Side-chain swaps in a nanobody directed at a Naegleria gruberi hemerythrin-like protein

A phenylalanine on a helix of the hemerythrin-like protein from Naegleria gruberi marked the site considered here, a mostly helical surface of aromatic, aliphatic and polar side chains. The binder was a nanobody (VHH). No binding was measured, and every structure and effect described was predicted.

Target sequence: MATTIPSPFNWDSSFCVGNNELNEQHKKLFALINALDANRSSASALKELLDFVVMHFKAEEDLFAKVNFSDSTSHKETHDKFVQDALGLKTVGDAEIQFIKQWLVNHIKGSDMKYKGVL

Starting nanobody: QLQLQESGPGLVKPSETLSLTCTVSGGSVSNMFYRWGWIRQPPGKGLEWIGDIDYEGTTDYNPSLENRVTISVDTSKNQFSLKLSSVTAADTAVYYCARAHAAYRTLLEADVRGQGTLVTVSS

Folding the sequences together gives this model.
């Protein structure tokens, strides 16, 4: 089920995953998506977003390994699929922005919430 | 470069099932940013959306056809397919497979479309 995208597109406490560092990284993802949305033709805005996504996913995956998180394999598969497909983006229009926003919201409220209280 | 190629029988008998396959090259049917599907054009008429499928397997079908349509994906072959059951002469058309961005509401505004294949429903 698709979770409602906030409008305006901002992190709020409903996205809290119970880990301060990961919450701050999620807030940064919201900000980078908004920066890309404000300047969709910017290759540097897209690169900055994708570089941060890769860093953020690795930060989560490293924590999964430290605590032997039971969902780590399927969670990483979700990360890998997004990165694989997003690195192939050639243009960013309405469809790409809406999909990225929806994906992030679903990922935090679905997959990331599974590690609340664990990380 | 992404290419879509329809294949399947060009002649189908009434009451039988029309079955077509679209082979995708230069891209992946499992890409989350796209939907994959089928449109058709009956002789002398405009394009009609049949249905489409996303990377998670979620389908969306034209309500007028939904009771007879199945769209599926074979990721191992990088193909997607159409089955349209209980065909009549009204189902005679040129059938196209197509790709559209996932946020599009209709495949009729697809960014890539195959060459099309004529399917005739005839005794």
């Amino acid at each position: 089920m698709a979770t409602t995208i906030p409008s305006p597109f901002n992190w709020d406490s409903s996205f809290c995953v119970g880990n301060n560092e990961l919450n701050e990284q999620h807030k940064k993802l919201f900000a980078l998506i908004n920066a890309l949305d404000a300047n969709r033709s910017s290759a540097s805005a897209l690169k900055e977003l994708l570089d941060f996504v890769v860093m953020h996913f690795k930060a989560e995956e490293d924590l999964f390994a430290k605590v032997n998180f039971s969902d780590s394999t399927s969670h990483k598969e979700t990360h890998d699929k997004f990165v694989q497909d997003a690195l192939g983006l050639k243009t960013v229009g309405d469809a790409e922005i809406q999909f990225i926003k929806q994906w992030l919201v679903n990922h935090i409220k679905g997959s990331d919430m599974k590690y609340k209280g664990v990380l | 470069q992404l290419q879509l190629q329809e294949s399947g029988p060009g002649l189908v008998k009434p009451s039988e099932t029309l079955s077509l396959t679209c082979t995708v090259s230069g891209g992946s049917v499992s890409n989350m940013f796209y939907r994959w599907g089928w449109i058709r054009q009956p002789p002398g008429k405009g394009l009609e959306w049949i249905g489409d499928i996303d990377y998670e397997g979620t389908t969306d079908y034209n309500p007028s056809l939904e009771n007879r349509v199945t769209i599926s994906v074979d990721t191992s072959k990088n193909q997607f397919s159409l089955k349209l059951s209980s065909v009549t002469a009204a189902d005679t058309a040129v059938y196209y497979c197509a790709r559209a961005h996932a946020a599009y509401r209709t495949l009729l505004e697809a960014d890539v479309r195959g060459q099309g294949t004529l399917v005739t429903v005839s005794s």

Residues were numbered sequentially along each chain, not by an antibody scheme. Each mutant was made from, and compared with, the current lead, initially the starting nanobody.

The first mutant carried leucine in place of Met32 in the binder's CDR1. The starting nanobody could not be placed reliably on the target, so the methionine's contacts were unknown. With leucine, the binder was expected to bind less tightly. Its placement remained uncertain, leaving the loss unexplained.

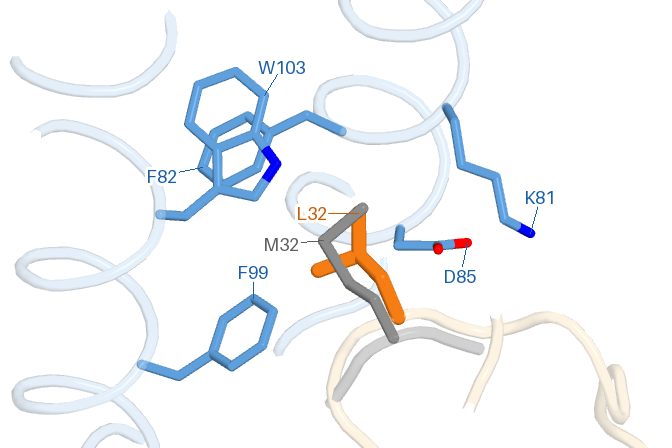
Leucine (orange) in place of binder Met32 (gray), with target Lys81, Phe82, Asp85, Phe99 and Trp103 in blue. The close-ups each come from a single predicted structure, whose polar contacts are dashed; only those that persist from model to model count as bonds in the text.

Isoleucine was put in place of the neighbouring Phe33, whose partners were also unknown. Predicted binding by this variant trailed that of the current lead. No dependable pose emerged, although the result suggested that the aromatic ring might matter.

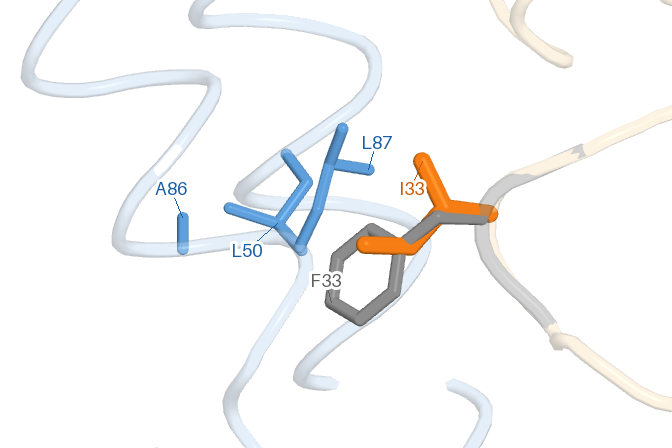
Isoleucine in place of binder Phe33, with target Leu50, Ala86 and Leu87 and the earlier binder overlaid on the new pose.

Isoleucine was then tried in place of Met32. This branched side chain in CDR1 was predicted to weaken binding. Contacts again could not be assigned, but together with the leucine result it hinted that methionine's length or flexibility was useful.

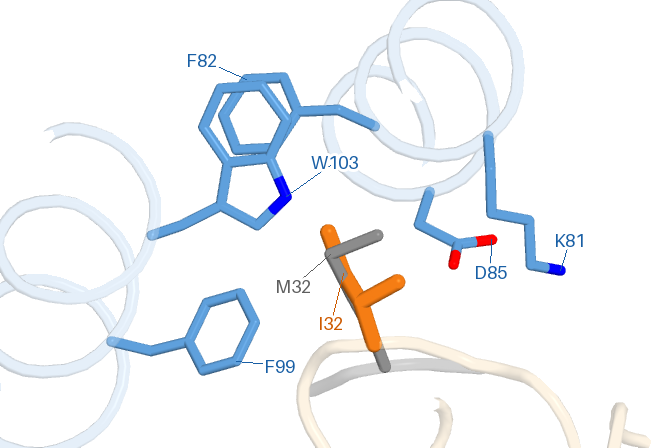
Isoleucine in place of binder Met32, with target Lys81, Phe82, Asp85, Phe99 and Trp103.

Tryptophan in place of Phe33 enlarged the aromatic side chain. With this swap, the binder was expected to hold the target less tightly. The pose was unresolved, but aromatic character alone appeared insufficient at this position.

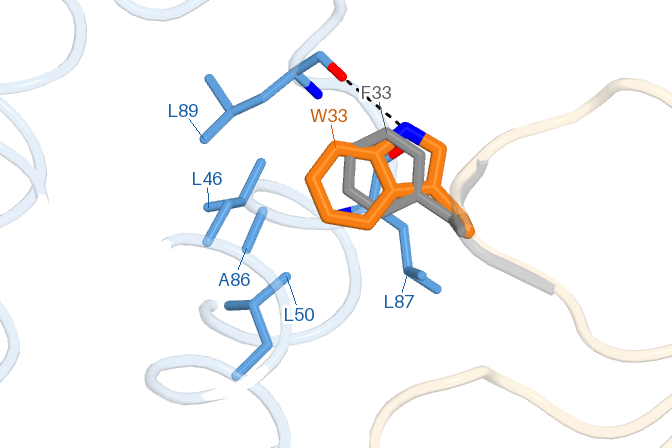
Tryptophan in place of binder Phe33, overlaid on the new pose with target Leu46, Leu50, Ala86, Leu87 and Leu89.

In CDR3, isoleucine in place of Ala103 added hydrophobic bulk at a position with no established contacts. Computed binding resembled that of the current lead. The mutant had no trustworthy pose either, and the swap was not kept.

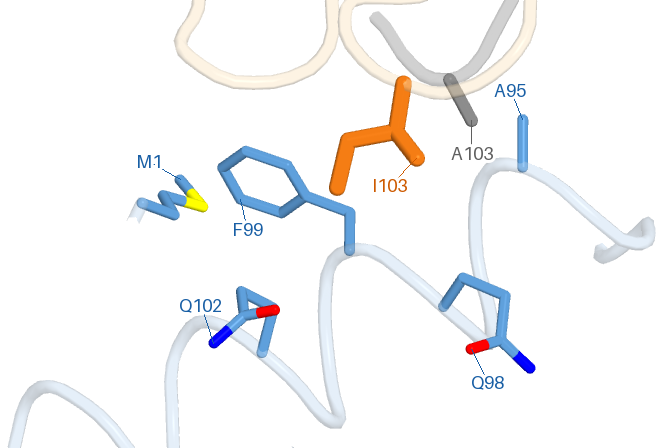
Isoleucine in place of binder Ala103, with target Met1, Ala95, Gln98, Phe99 and Gln102.

Tryptophan in place of Ser30, arginine in place of Asn31 and valine in place of Ala103 were introduced together. These changes across CDR1 and CDR3 were predicted to weaken binding. Neither the old nor the new residues could be located on the target, and no single swap could be blamed.

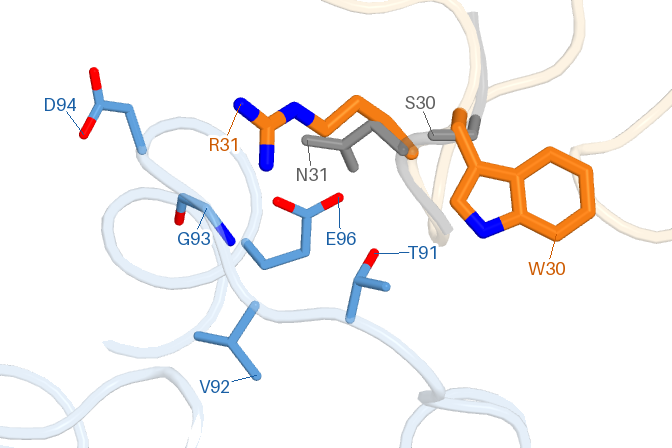
Tryptophan and arginine in place of binder Ser30 and Asn31, overlaid on the new pose with target Thr91, Val92, Gly93, Asp94 and Glu96.

Another mutant combined isoleucine in place of both Val29 and Met32 with glycine in place of Ala103. With these swaps, looser binding was expected. The geometry stayed undetermined. Isoleucine at position 32 had been unfavourable alone and may have contributed here.

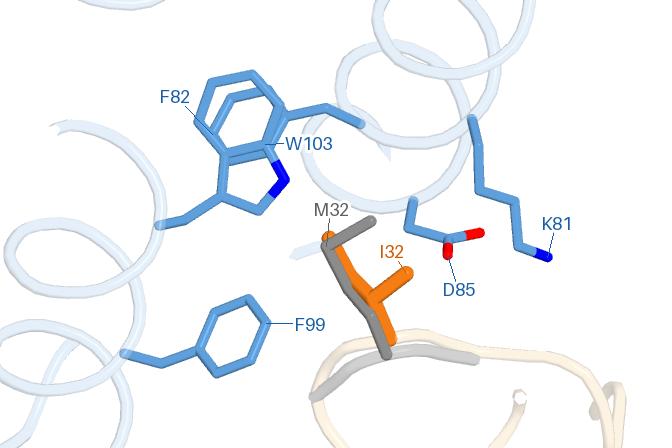
Isoleucine in place of binder Met32 in the combined mutant, with target Lys81, Phe82, Asp85, Phe99 and Trp103.

Aspartate in place of Ser30 put a negative charge in CDR1, where the serine had no known partner. Predicted binding far surpassed that of the current lead, and this mutant took its place. The complex now had a credible pose, in which binder Asp30 made a salt bridge and a backbone hydrogen bond with target Lys81. Pairing the carboxylate with the lysine's positive charge probably helped anchor the loop.

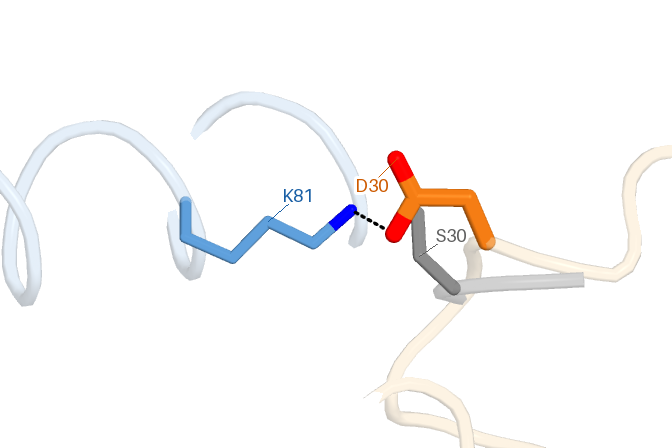
Aspartate in place of binder Ser30, with target Lys81.

With Asp30 retained, methionine was put in place of binder Ala103, which rested against target Ala95 and Gln98. The longer CDR3 side chain was predicted to weaken binding. It kept those contacts and reached target Phe99, while binder Met32 gained contact with target Trp103. The added contacts did not explain the loss, though accommodating a large, flexible side chain may have carried a cost.

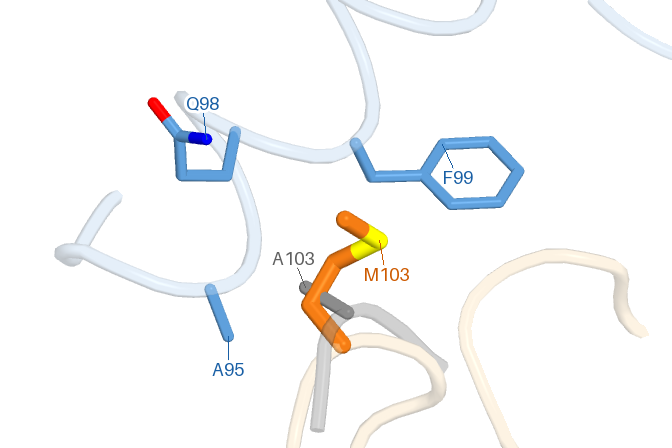
Methionine in place of binder Ala103, with target Ala95, Gln98 and Phe99.

Valine was tried in place of binder Phe33, which lay against target Asp85, Ala86, Leu89, Phe99 and Ile100. With valine, the binder was expected to bind far less tightly, and it could no longer be placed reliably. Given the earlier isoleucine and tryptophan results, this largely hydrophobic patch seemed to suit a phenyl ring, with aliphatic residues filling it poorly and an indole perhaps too large.

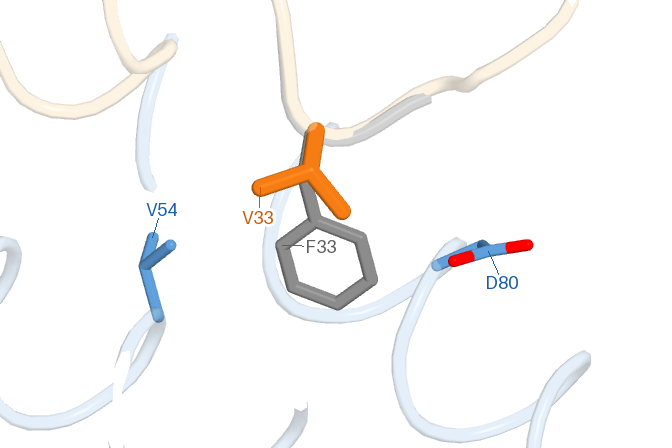
Valine in place of binder Phe33, overlaid on the new pose with target Val54 and Asp80.

The next mutant had glutamine in place of Asp30, tryptophan in place of Asn31 and methionine in place of Tyr104. The original residues contacted target Lys81, Asp85 and Ala95, respectively. Modelled binding fell far behind that of the current lead, and the pose became uncertain. Removing the charge that paired with Lys81 was a plausible cause, although the other swaps could have shared responsibility.

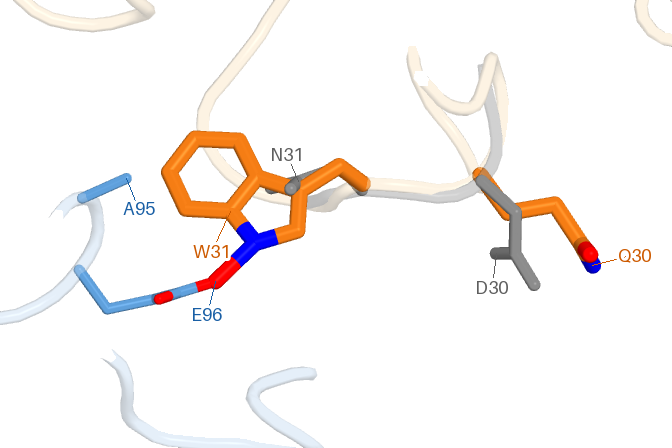
Glutamine and tryptophan in place of binder Asp30 and Asn31, overlaid on the new pose with target Ala95 and Glu96.

Isoleucine in place of binder Ala103 recurred, now with Asp30 present and the alanine lying against target Ala95 and Gln98. This time the CDR3 swap was predicted to weaken binding. Isoleucine additionally reached target Phe99 and Gln102, binder Met32 met target Trp103, and binder Tyr104 hydrogen-bonded to the backbone of target Ala95. As with methionine, wider contact brought no benefit. Since the swap had been neutral in the starting nanobody, bulk here may have become costly only once the pose was established.

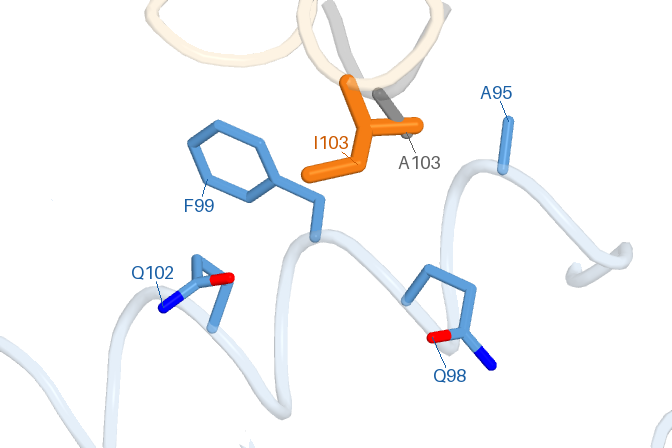
Isoleucine in place of binder Ala103, with target Ala95, Gln98, Phe99 and Gln102.

In CDR2, aspartate was put in place of Tyr55, which leaned on target Lys81. With this swap, the binder was expected to bind less tightly. The aspartate formed a salt bridge with Lys81 but sat near the negative charge of target Asp85, and binder Asp30 lost its backbone hydrogen bond to Lys81. These costs apparently outweighed both the new bridge and added contacts from CDR3 to target Phe99 and the Ala95 backbone.

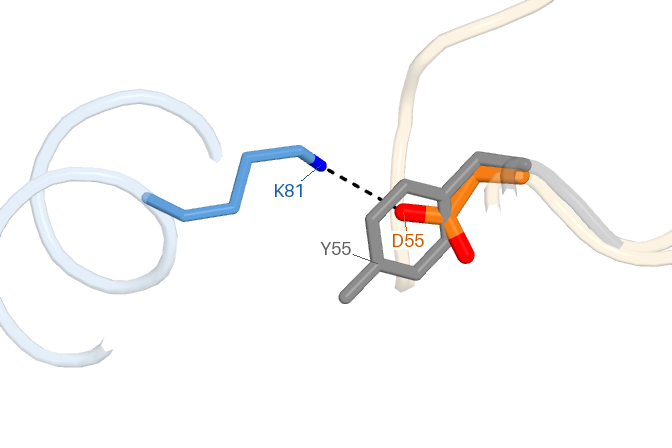
Aspartate in place of binder Tyr55, with target Lys81.

Asparagine in place of Thr58 in CDR2 was combined with arginine in place of Ala100 and glycine in place of Tyr104 in CDR3. Only the tyrosine had consistently touched the target, at Ala95. Predicted binding was comparable to that of the current lead, which was retained. None of the new residues made a lasting contact, while binder Met32 and Ala103 picked up target Trp103 and Phe99, respectively. The tyrosine ring seemed dispensable, unless those gains masked its loss.

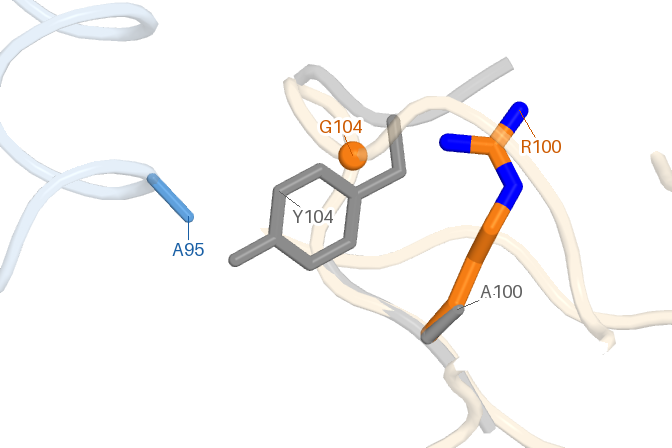
Arginine and glycine in place of binder Ala100 and Tyr104, with target Ala95.

Arginine in place of Tyr55 exchanged the binder's ring beside target Lys81 for a positive charge. This CDR2 swap was predicted to weaken binding greatly, and no reliable pose remained. Repulsion from Lys81 was a possible reason. With both charges disfavoured, a neutral residue seemed better suited to a position near target Lys81 and Asp85.

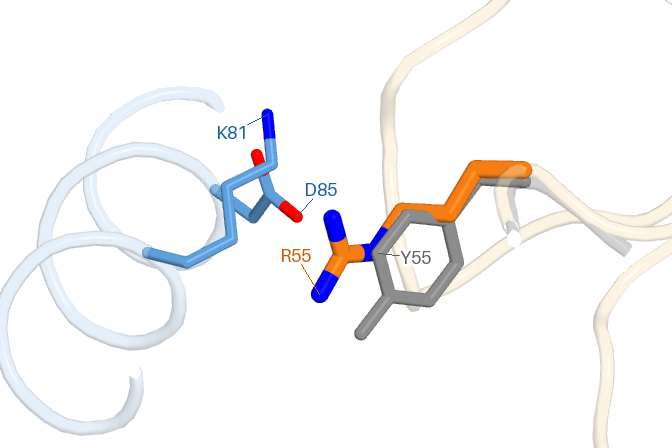
Arginine in place of binder Tyr55, with target Lys81 and Asp85.

Lysine was put in place of His101, a CDR3 residue that touched target Ala95 and hydrogen-bonded to target Glu96. With lysine, the binder was expected to bind more tightly, and the mutant became the current lead. Lys101 lay along both target residues and formed a salt bridge with Glu96. Its reach and full positive charge probably suited the glutamate better than a mostly neutral histidine did.

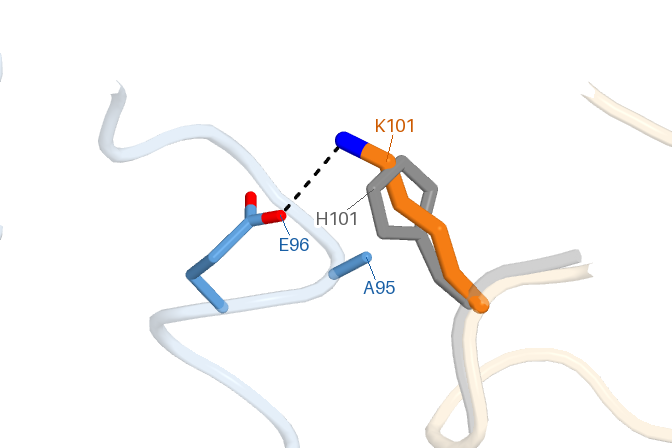
Lysine in place of binder His101, with target Ala95 and Glu96.

Isoleucine was tried in place of binder Tyr104, which now contacted target Asp94 and Ala95 and hydrogen-bonded to the latter's backbone. Computed binding roughly matched that of the current lead, and the swap was not carried forward. Isoleucine kept only the packing against Ala95, suggesting that the tyrosine's other interactions added little.

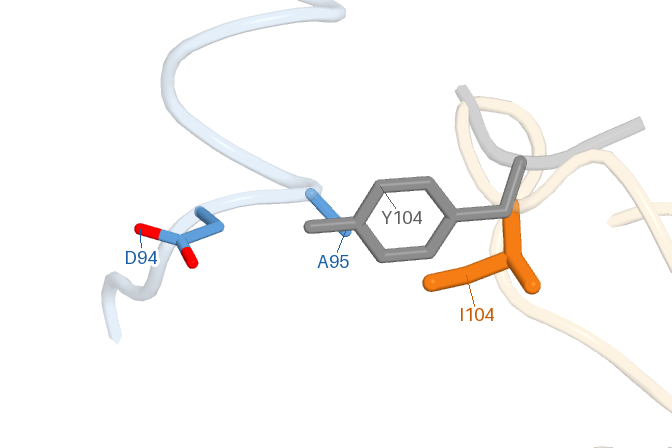
Isoleucine in place of binder Tyr104, with target Asp94 and Ala95.

Isoleucine in place of Val29, arginine in place of Ala100 and glutamate in place of Tyr104 came together. Of the old residues, only the tyrosine steadily engaged the target, at Asp94 and Ala95. These CDR1 and CDR3 swaps were predicted to strengthen binding slightly, and all entered the current lead. Binder Ile29 and Arg100 made no persistent target contact, and Glu104 only grazed target Ala95. The contacts did not account for the small gain, and no one swap could be credited.

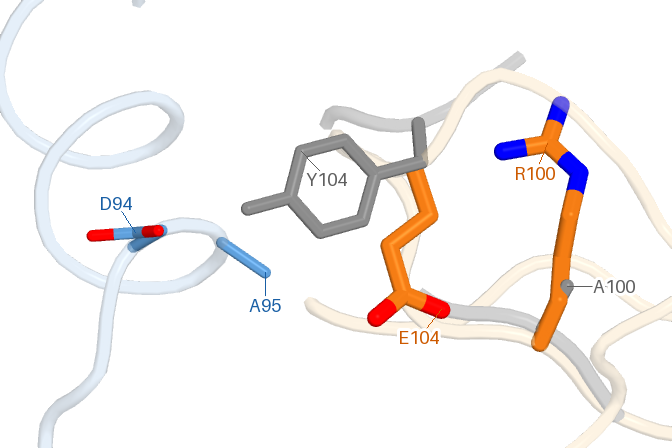
Arginine and glutamate in place of binder Ala100 and Tyr104, with target Asp94 and Ala95.

Tyrosine in place of Glu56 and asparagine in place of Thr58 accompanied histidine in place of Lys101. The CDR2 residues had no stable target partner, whereas the lysine touched target Ala95 and paired with Glu96. With these swaps, the binder was expected to bind far less tightly. The salt bridge reverted to a hydrogen bond, binder Met32 lost contact with target Trp103, and the new CDR2 residues found no steady partner. Losing the lysine probably contributed, but the drop exceeded its earlier benefit, so the other swaps may also have mattered.

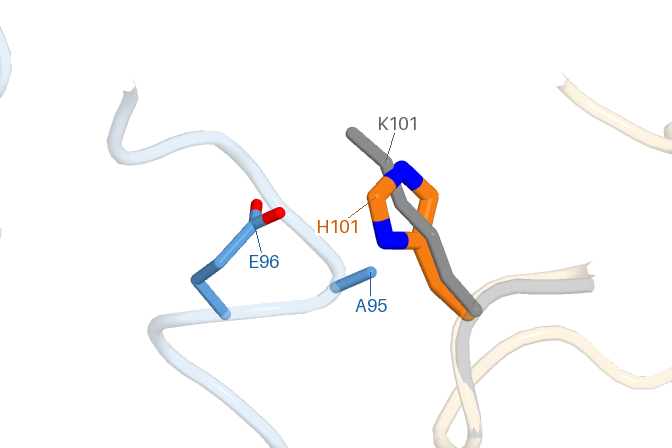
Histidine in place of binder Lys101, with target Ala95 and Glu96.

The best design overall differed from the starting nanobody by Ile29, Asp30, Arg100, Lys101 and Glu104. It was predicted to bind far better than the start, and its interface was modelled with moderate confidence.

Final nanobody: QLQLQESGPGLVKPSETLSLTCTVSGGSIDNMFYRWGWIRQPPGKGLEWIGDIDYEGTTDYNPSLENRVTISVDTSKNQFSLKLSSVTAADTAVYYCARRKAAERTLLEADVRGQGTLVTVSS

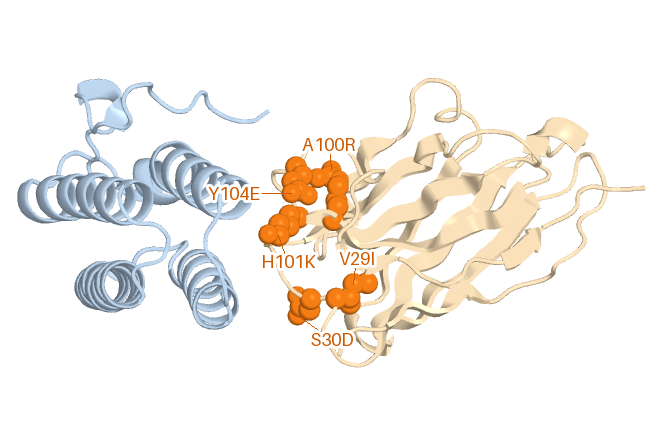
The whole final complex, with the target pale blue, the binder pale orange and the side chains that differ from the start as orange spheres.

The predictions favoured a hydrophobic centre flanked by complementary charges. At the centre, binder Met32 lay against target Lys81, Phe82, Asp85, Phe99 and Trp103 and made a backbone hydrogen bond to Asp85, while binder Phe33 covered target Asp85, Ala86, Leu89, Phe99 and Ile100. Methionine and phenylalanine were preferred to every replacement tried. On the flanks, the models favoured aspartate at binder position 30 for target Lys81, the largest single gain, and lysine at position 101 for target Glu96. Supporting contacts came from binder Asn31 on target Asp85, a neutral binder Tyr55 on target Lys81, and the binder's small Ala102 and Ala103 on target Phe99.

Binder position 104 appeared tolerant of varied side chains. The predictions argued against branched residues at position 32, smaller aliphatic residues or tryptophan at 33, either charge at 55, added bulk at 103, and giving up either salt bridge.